# Reshaping a minibinder against a Rhizobiaceae DUF2218 protein

A phenylalanine on one of the target's helices marked this site, with both helices of the binder gathered around it. The target was a DUF2218 domain-containing protein from Rhizobiaceae, possibly a single domain of it, and the binder was a 66-residue minibinder. All structures and binding effects here were model predictions, and experiments might show otherwise.

Target sequence: MYKHIAEAFVAVAHAQRVTENICARVQDFCQSTVSVDPDRLLDFGDGRVIIRPVDEGLLVHVSAEHLVIFYGIRALLEGSLIKYLPRAEGAIEWLPADRAPFRAINRHVADDGAGKAKCP

Starting binder: MSLSREQQERFLEEALRERFLAFYRAAEGLSPERKREAFRRRREKDRRMVEEFERQVEEEEEEEAQ

Modelled complex:
Amino acid sequence: MYKHIAEAFVAVAHAQRVTENICARVQDFCQSTVSVDPDRLLDFGDGRVIIRPVDEGLLVHVSAEHLVIFYGIRALLEGSLIKYLPRAEGAIEWLPADRAPFRAINRHVADDGAGKAKCP
Amino acid sequence: MSLSREQQERFLEEALRERFLAFYRAAEGLSPERKREAFRRRREKDRRMVEEFERQVEEEEEEEAQ
């Protein structure tokens, strides 16, 4: 069971192509990769990445058993994405998340667009 | 105590981020098999640092509980 879970949205143009490039650069570090349309799954054994390209960018889910692999995977993703980000820092804003991929982050993104999430 | 648990975790996160980004750049050009082995070795090196961090946090919590 993965104890550490975070999700992020990364605003990039050409999300499908960017996803392909990220997977190509990172897959060498993985045990296996799987495509479950529209998602790409990267399996590290003790950690996992799910990437879902959407019109505005990428939804990314990272889960891992230990802190070292958790932050390591996040750093690999940041490194692979730095070329596509407008700033050299390449920082991705990670948010805590559930086991169920993209349930929490979809609420945040949808709420920004729907205008109902602002309830105190 | 000058650092919260959250601040301590952010420090660890930034340290690991810097180490793994440098690793990622250095691993560019290796074959897939060598990349996988290098990543495993990088994770093992940093595992001791994370374990020591976690032990220090546990010791501080036990001391505060007493």
């Amino acid at each position: 069971m993965y104890k550490h879970i975070a999700e992020a949205f990364v605003a990039v143009a050409h999300a499908q192509r960017v996803t392909e490039n990220i997977c190509a650069r990172v897959q060498d570090f993985c045990q296996s990769t799987v495509s479950v349309d529209p998602d790409r799954l990267l399996d590290f054994g003790d950690g996992r990445v799910i990437i879902r390209p959407v019109d505005e960018g990428l939804l990314v889910h990272v889960s891992a058993e230990h802190l070292v692999i958790f932050y390591g995977i996040r750093a690999l993703l940041e490194g692979s994405l730095i070329k596509y980000l407008p700033r050299a820092e390449g920082a991705i804003e990670w948010l805590p998340a559930d086991r169920a991929p993209f349930r929490a982050i979809n609420r945040h993104v949808a709420d920004d667009g729907a205008g109902k999430a602002k309830c105190p | 105590m000058s650092l919260s648990r959250e601040q301590q975790e952010r420090f660890l996160e930034e340290a690991l981020r810097e180490r793994f980004l440098a690793f990622y750049r250095a691993a560019e050009g290796l074959s897939p098999e060598r990349k996988r082995e290098a990543f495993r070795r990088r994770r093992e090196k940093d595992r001791r640092m994370v374990e020591e961090f976690e032990r220090q946090v546990e010791e501080e919590e036990e001391e505060e509980a007493q």

That phenylalanine, Phe29, belonged to a largely nonpolar target surface that included Val68, Ile69, Gly72, Ala75 and Leu76, with charged residues around it. Each mutant was made from the best design so far, called the parent.

## R43A

The binder's Arg43 formed a salt bridge with target Asp46 and lay against Ile69. With R43A, the complex was predicted to form more readily, and this mutant became the parent. Ala43 only grazed Val68 and Ile69, while binder Arg40 took over the salt bridge and hydrogen-bonded to the target's Phe44 backbone. Binder Tyr24 lost its hydrogen bond to Arg25. Trimming the arginine probably let a better-placed neighbor supply the charge.

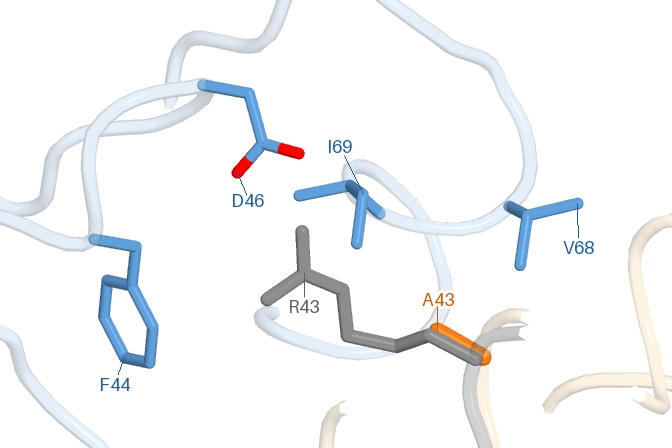
R43A, with the old side chain in gray, the new one in orange, and target Phe44, Asp46, Val68 and Ile69 in blue. Throughout, dashed lines are the polar contacts of just the one model drawn; some don't hold up in repeat predictions, and the text doesn't count them.

## Y24F+R47Q

Binder Tyr24 rested on target Phe29, Leu76, Gly79 and Ser80, and Arg47 on His66. The mutant's modelled binding was stronger than the parent's, and both substitutions were kept. Phe24 retained the ring's contacts and added Arg25, whereas Gln47 just brushed Val68. A hydroxyl that had lost its partner may have been a burden on this nonpolar patch, though either substitution could have brought the gain.

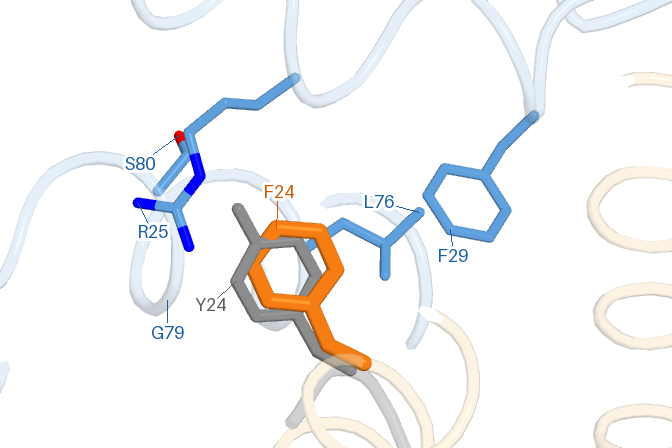
Y24F beside target Arg25, Phe29, Leu76, Gly79 and Ser80.

## L16Q+F23L

Binder Leu16 covered target Val68 and Tyr71, and Phe23 covered Phe29 and Leu76. The result was a far looser predicted binder and was set aside. It adopted a different pose, with Gln16 scarcely reaching Ala75 and Leu23 against Glu89. Putting a polar amide into a hydrophobic contact may have unseated the helix.

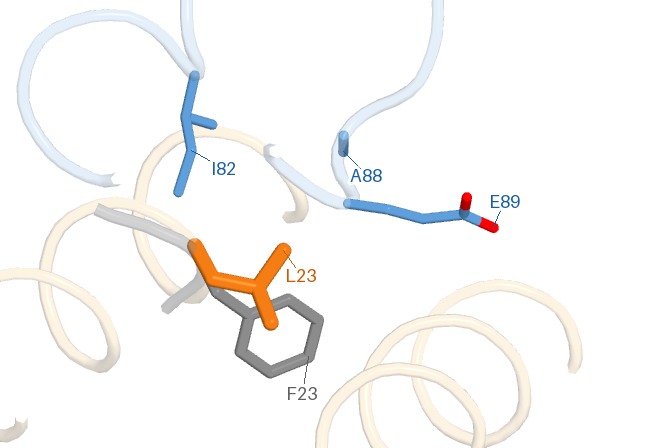
F23L near target Ile82, Ala88 and Glu89, with the old binder laid onto the new pose.

## R48P+F53Y

Neither Arg48 nor Phe53 of the binder had a steady target contact. Computed engagement intensified, and this mutant became the parent. Tyr53 settled on target Leu67, binder Phe39 gained Gly72, and Pro48 made no lasting contact. The added packing may have helped, or proline, which usually disrupts helices, may have adjusted the second helix's shape; the two were not separated.

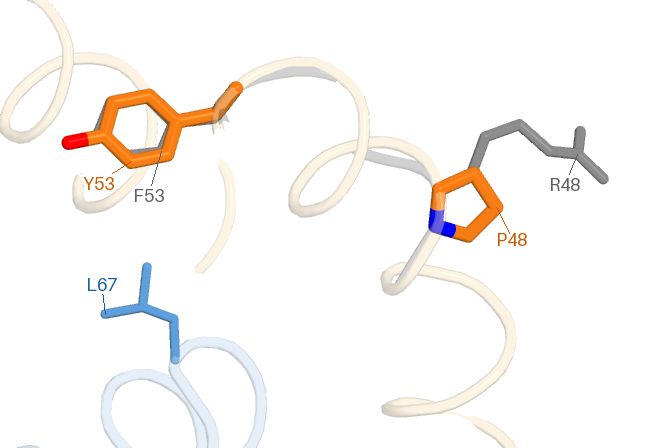
R48P+F53Y, with target Leu67.

## R36L+D46N

Binder Arg36 lay on target Phe29 and hydrogen-bonded to the Cys30 backbone, while the binder's Asp46 skimmed Val68. The mutant complex was expected to form about as readily, so the parent stayed. Leu36 packed against Phe29 and Cys30 and made a backbone-to-backbone hydrogen bond with target Asp28; Asn46 still skimmed Val68. Binder Arg40 gained a hydrogen bond to Gln31, but Phe23 and Phe24 shed some packing, so gains and losses plausibly cancelled.

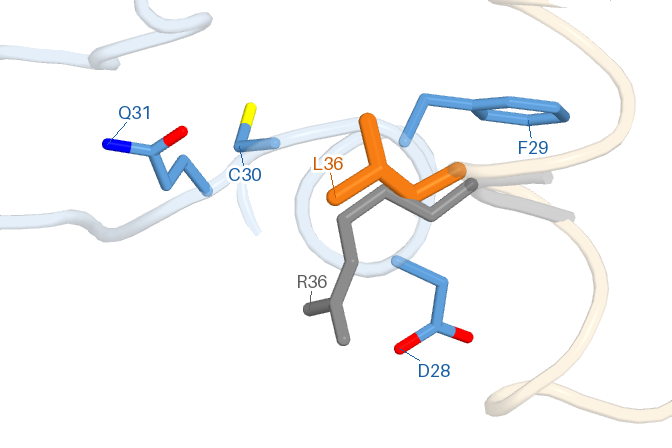
R36L beside target Asp28, Phe29, Cys30 and Gln31.

## E13T+D46P

Binder Glu13 leaned on target Tyr71 and formed a salt bridge with Arg74, and binder Asp46 lightly touched Val68. Predicted binding was far weaker than the parent's. Thr13 hardly reached either partner, Pro46 had no steady contact, and binder Phe24 slipped off Gly79 and Ser80. The lost charge pair, a proline within the helix, or both could have been responsible.

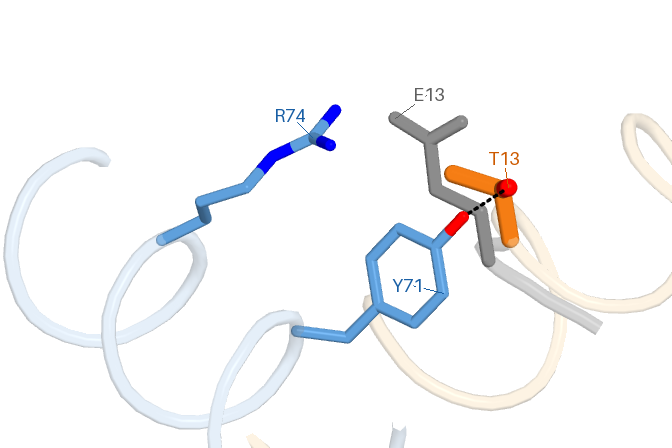
E13T with target Tyr71 and Arg74.

## F23L+Q47R

Binder Phe23 spanned target Phe29 and Leu76, and Gln47 grazed Val68. This mutant was modelled as about as tight a binder as the parent, which was retained. Leu23 held only Phe29, and Arg47 found no steady partner. The tolerance suggested that L16Q had been the main problem in L16Q+F23L, and that Y24F had driven the gain in Y24F+R47Q, although the backgrounds differed.

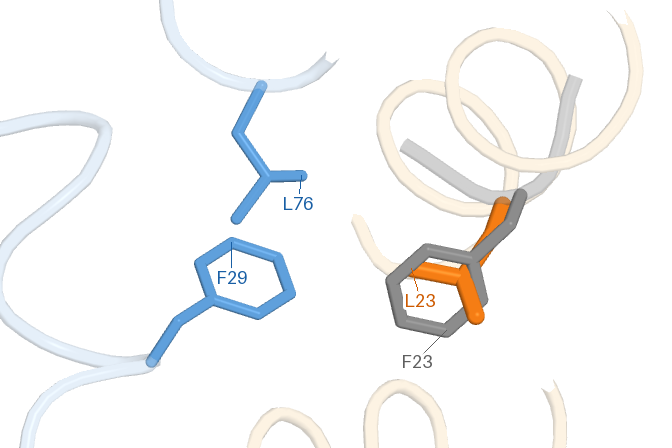
F23L with target Phe29 and Leu76.

## L21F+F23L

Binder Leu21 sat on target Ala75, and Phe23 on Phe29 and Leu76. Predicted engagement remained steady, and neither substitution was kept. Phe21 spread across Ala75, Glu78 and Gly79, while Leu23 again gave up Leu76. Position 21 apparently had room for a ring, but the wider contact brought no net benefit.

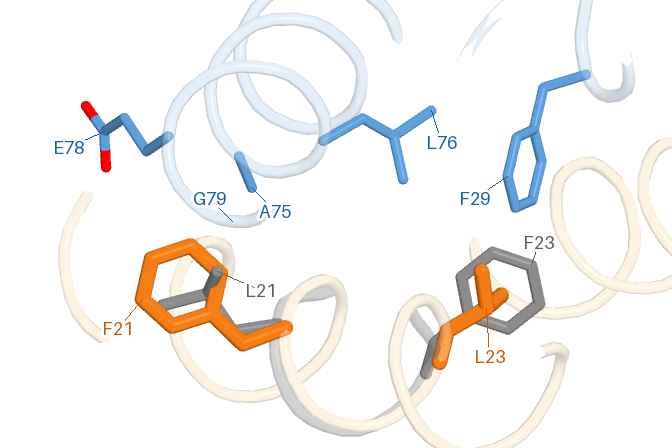
L21F+F23L with target Phe29, Ala75, Leu76, Glu78 and Gly79.

## A27N+E28D

Binder Ala27 nestled against target Phe29, and Glu28 made a salt bridge with Arg25. With these substitutions, the complex was predicted to form less readily, and the parent stood. Neither new residue held a steady contact, and binder Phe24 lost Arg25 and Gly79 while gaining Ala75. Aspartate was probably too short for the bridge, and asparagine may have been too polar for the spot beside Phe29.

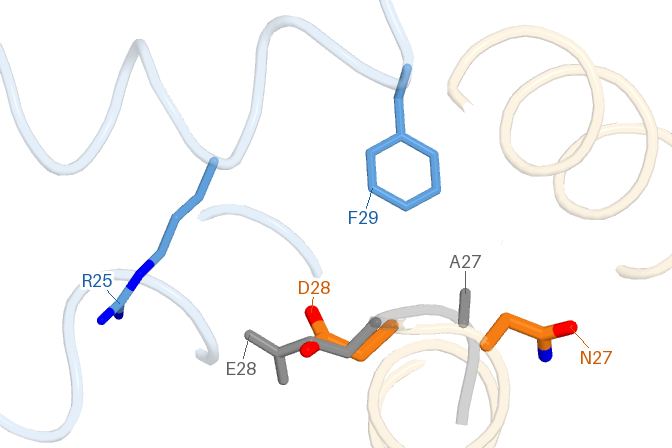
A27N+E28D near target Arg25 and Phe29.

## E13M+P32N

Binder Glu13 engaged target Tyr71 and Arg74, and Pro32 rested on target Asp28. Computed binding was weaker than the parent's. Met13 kept the Tyr71 packing but could not form the salt bridge. Asn32 added a hydrogen bond to Asp28, yet nearby binder Ala27 left Phe29. The new bond apparently did not repay the lost charge pair and packing.

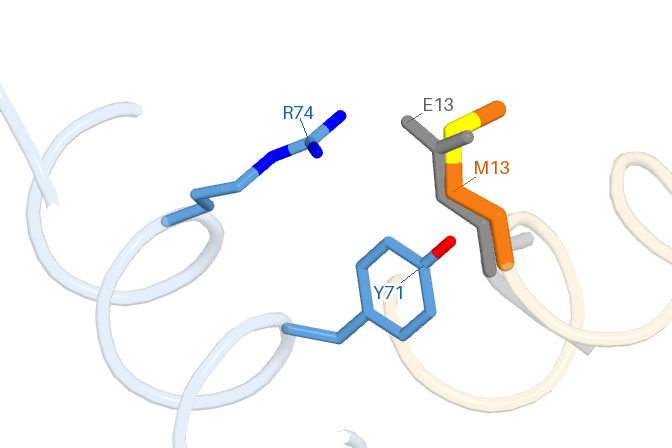
E13M with target Tyr71 and Arg74.

## L21S+D46S

Binder Leu21 covered target Ala75, and binder Asp46 made only glancing contact with Val68. The mutant was a looser predicted binder and was dropped. Ser21 had no steady contact, Ser46 remained marginal, and binder Phe23 and Ala27 lost Leu76 and Phe29, respectively. Since phenylalanine had been tolerated at 21, the loss of hydrophobic bulk there seemed the likelier cause.

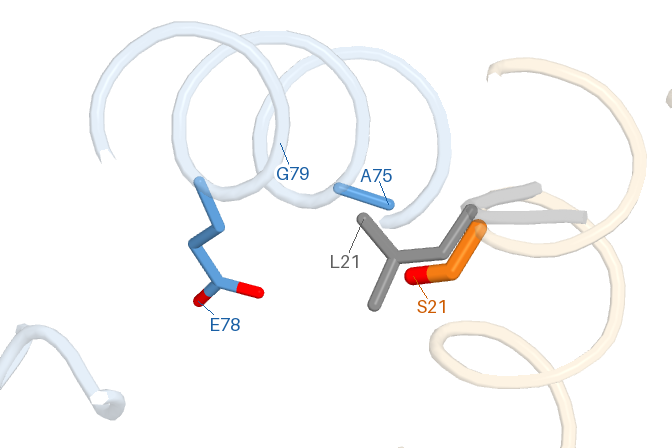
L21S near target Ala75, Glu78 and Gly79.

## F20L+Y53W

Binder Phe20 lay across target Val68, Gly72 and Ala75, and Tyr53 on Leu67. Modelled engagement faded sharply, leaving the parent in place. Leu20 no longer reached Val68, Trp53 kept Leu67, and binder Glu9 lost its hydrogen bond to Tyr71. Glycine leaves a shallow space on a helix, which a flat ring probably filled better than leucine, though the bulkier Trp53 may also have hurt.

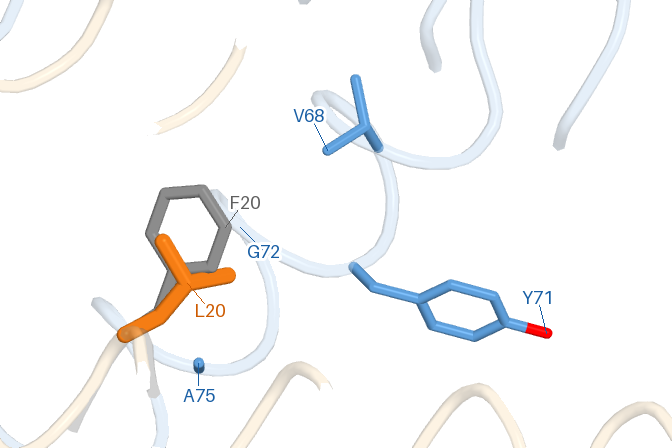
F20L with target Val68, Tyr71, Gly72 and Ala75.

## R17Y+F20I

Binder Arg17 formed a salt bridge with target Glu78, and Phe20 covered Val68, Gly72 and Ala75. The mutant complex was expected to form far less readily and was not pursued. Tyr17 moved to Ile82, while Ile20 touched Ala75 and Leu76 but left Val68 and Gly72. Binder Glu9 gained a salt bridge with Arg74, which apparently could not offset losing both the original bridge and the ring.

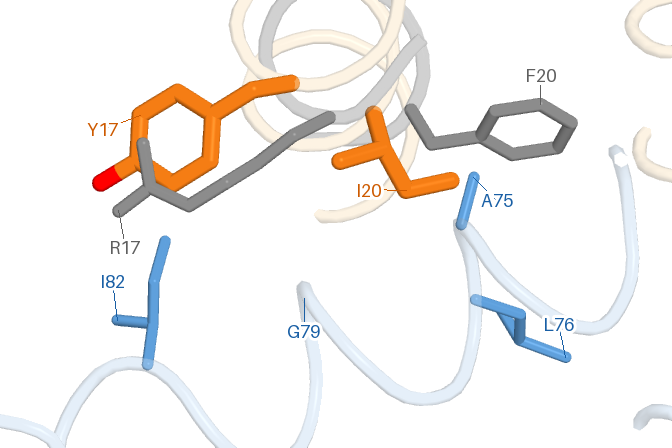
R17Y+F20I with target Ala75, Leu76, Gly79 and Ile82, the old binder laid onto the new pose.

## E9Y

Binder Glu9 hydrogen-bonded to target Tyr71. The mutant's predicted binding was weaker than the parent's. Tyr9 lay on Leu67 instead, and binder Tyr53 lost its own contact there. The new ring seemed to displace an existing one while sacrificing a hydrogen bond.

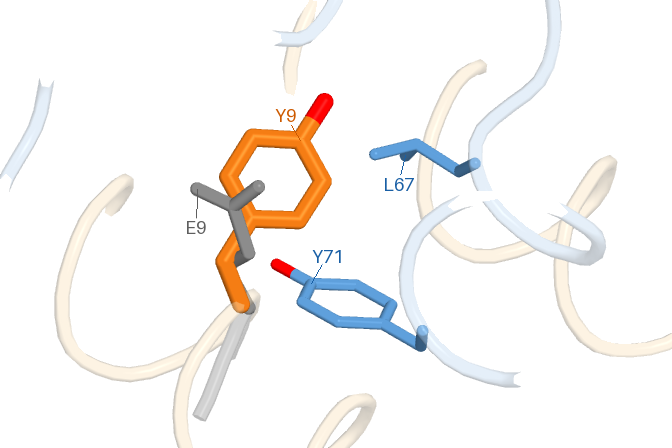
E9Y with target Leu67 and Tyr71.

## R42E

Binder Arg42 had no steady contact with the target. The mutant was computed to bind about as tightly as the parent and was not kept. Glu42 also stayed clear, which probably explained why reversing the charge mattered little. Binder Arg36 lost its hydrogen bond to Cys30 at no evident cost.

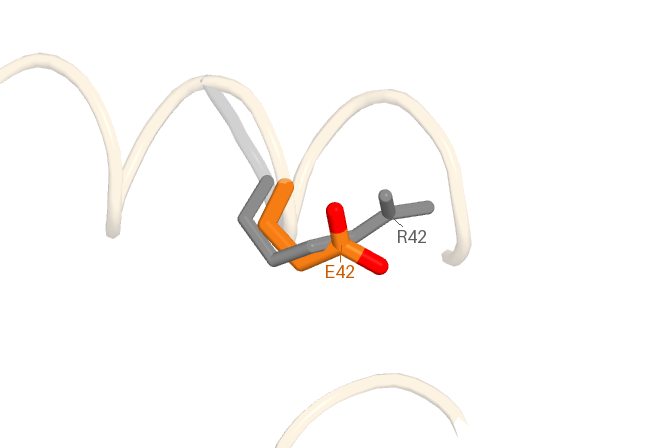
R42E, with no target residue close enough to be drawn.

## E13I+F20W

Binder Glu13 touched target Tyr71 and paired with Arg74, and Phe20 spanned Val68, Gly72 and Ala75. Predicted engagement fell steeply, and the parent stayed. Ile13 kept only Tyr71, Trp20 lost Val68, and binder Phe24 came off Gly79 and Ser80. Tryptophan may have been too large for the shallow site, but the missing salt bridge clouded that reading.

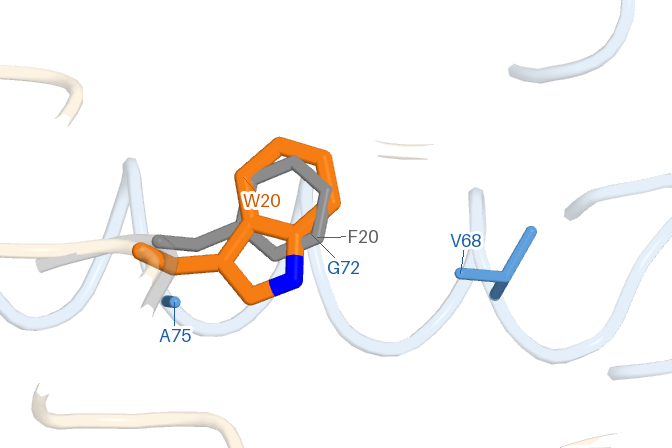
F20W with target Val68, Gly72 and Ala75.

## Y24F+R43A+R47Q+R48P+F53Y

The best design carried these five substitutions. It was predicted to bind far better than the starting design, and its interface was modelled with confidence.

Final binder: MSLSREQQERFLEEALRERFLAFFRAAEGLSPERKREAFRRRAEKDQPMVEEYERQVEEEEEEEAQ

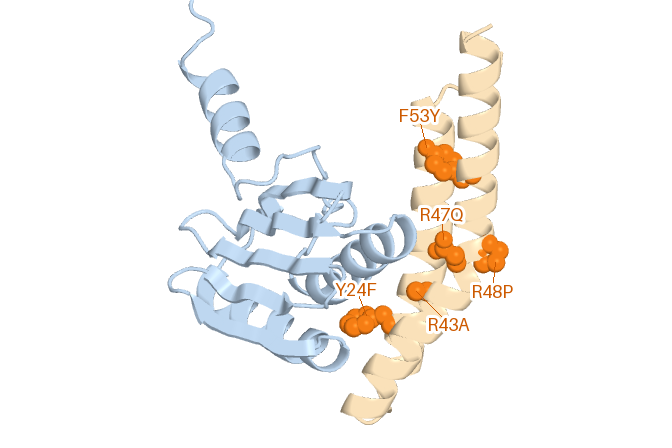
The final complex, with the target in pale blue, the binder in pale orange, and side chains that differ from the start as orange spheres.

The predictions favored a hydrophobic center on the binder: Phe20 across target Val68, Gly72 and Ala75, with Phe24 and Phe39 against Phe29 and Leu76. Nonpolar residues at 16, 21, 23 and 27 supported it, with leucine or phenylalanine tolerated at 21 and 23. Tyr53 extended the contact to Leu67, and alanine at 43 appeared to let Arg40 reach the target's Asp46.

Around the rim, they favored long, complementary side chains: binder Glu9 for target Tyr71, Glu13 for Arg74, Arg17 for Glu78 and Glu28 for Arg25. Binder positions 36, 42 and 47 looked more forgiving. Every mutant that replaced Phe20 or Glu13, or put a polar residue at 16, 21 or 27, had weaker predicted binding. Those changes are best avoided, with the caution that each was tested alongside another substitution.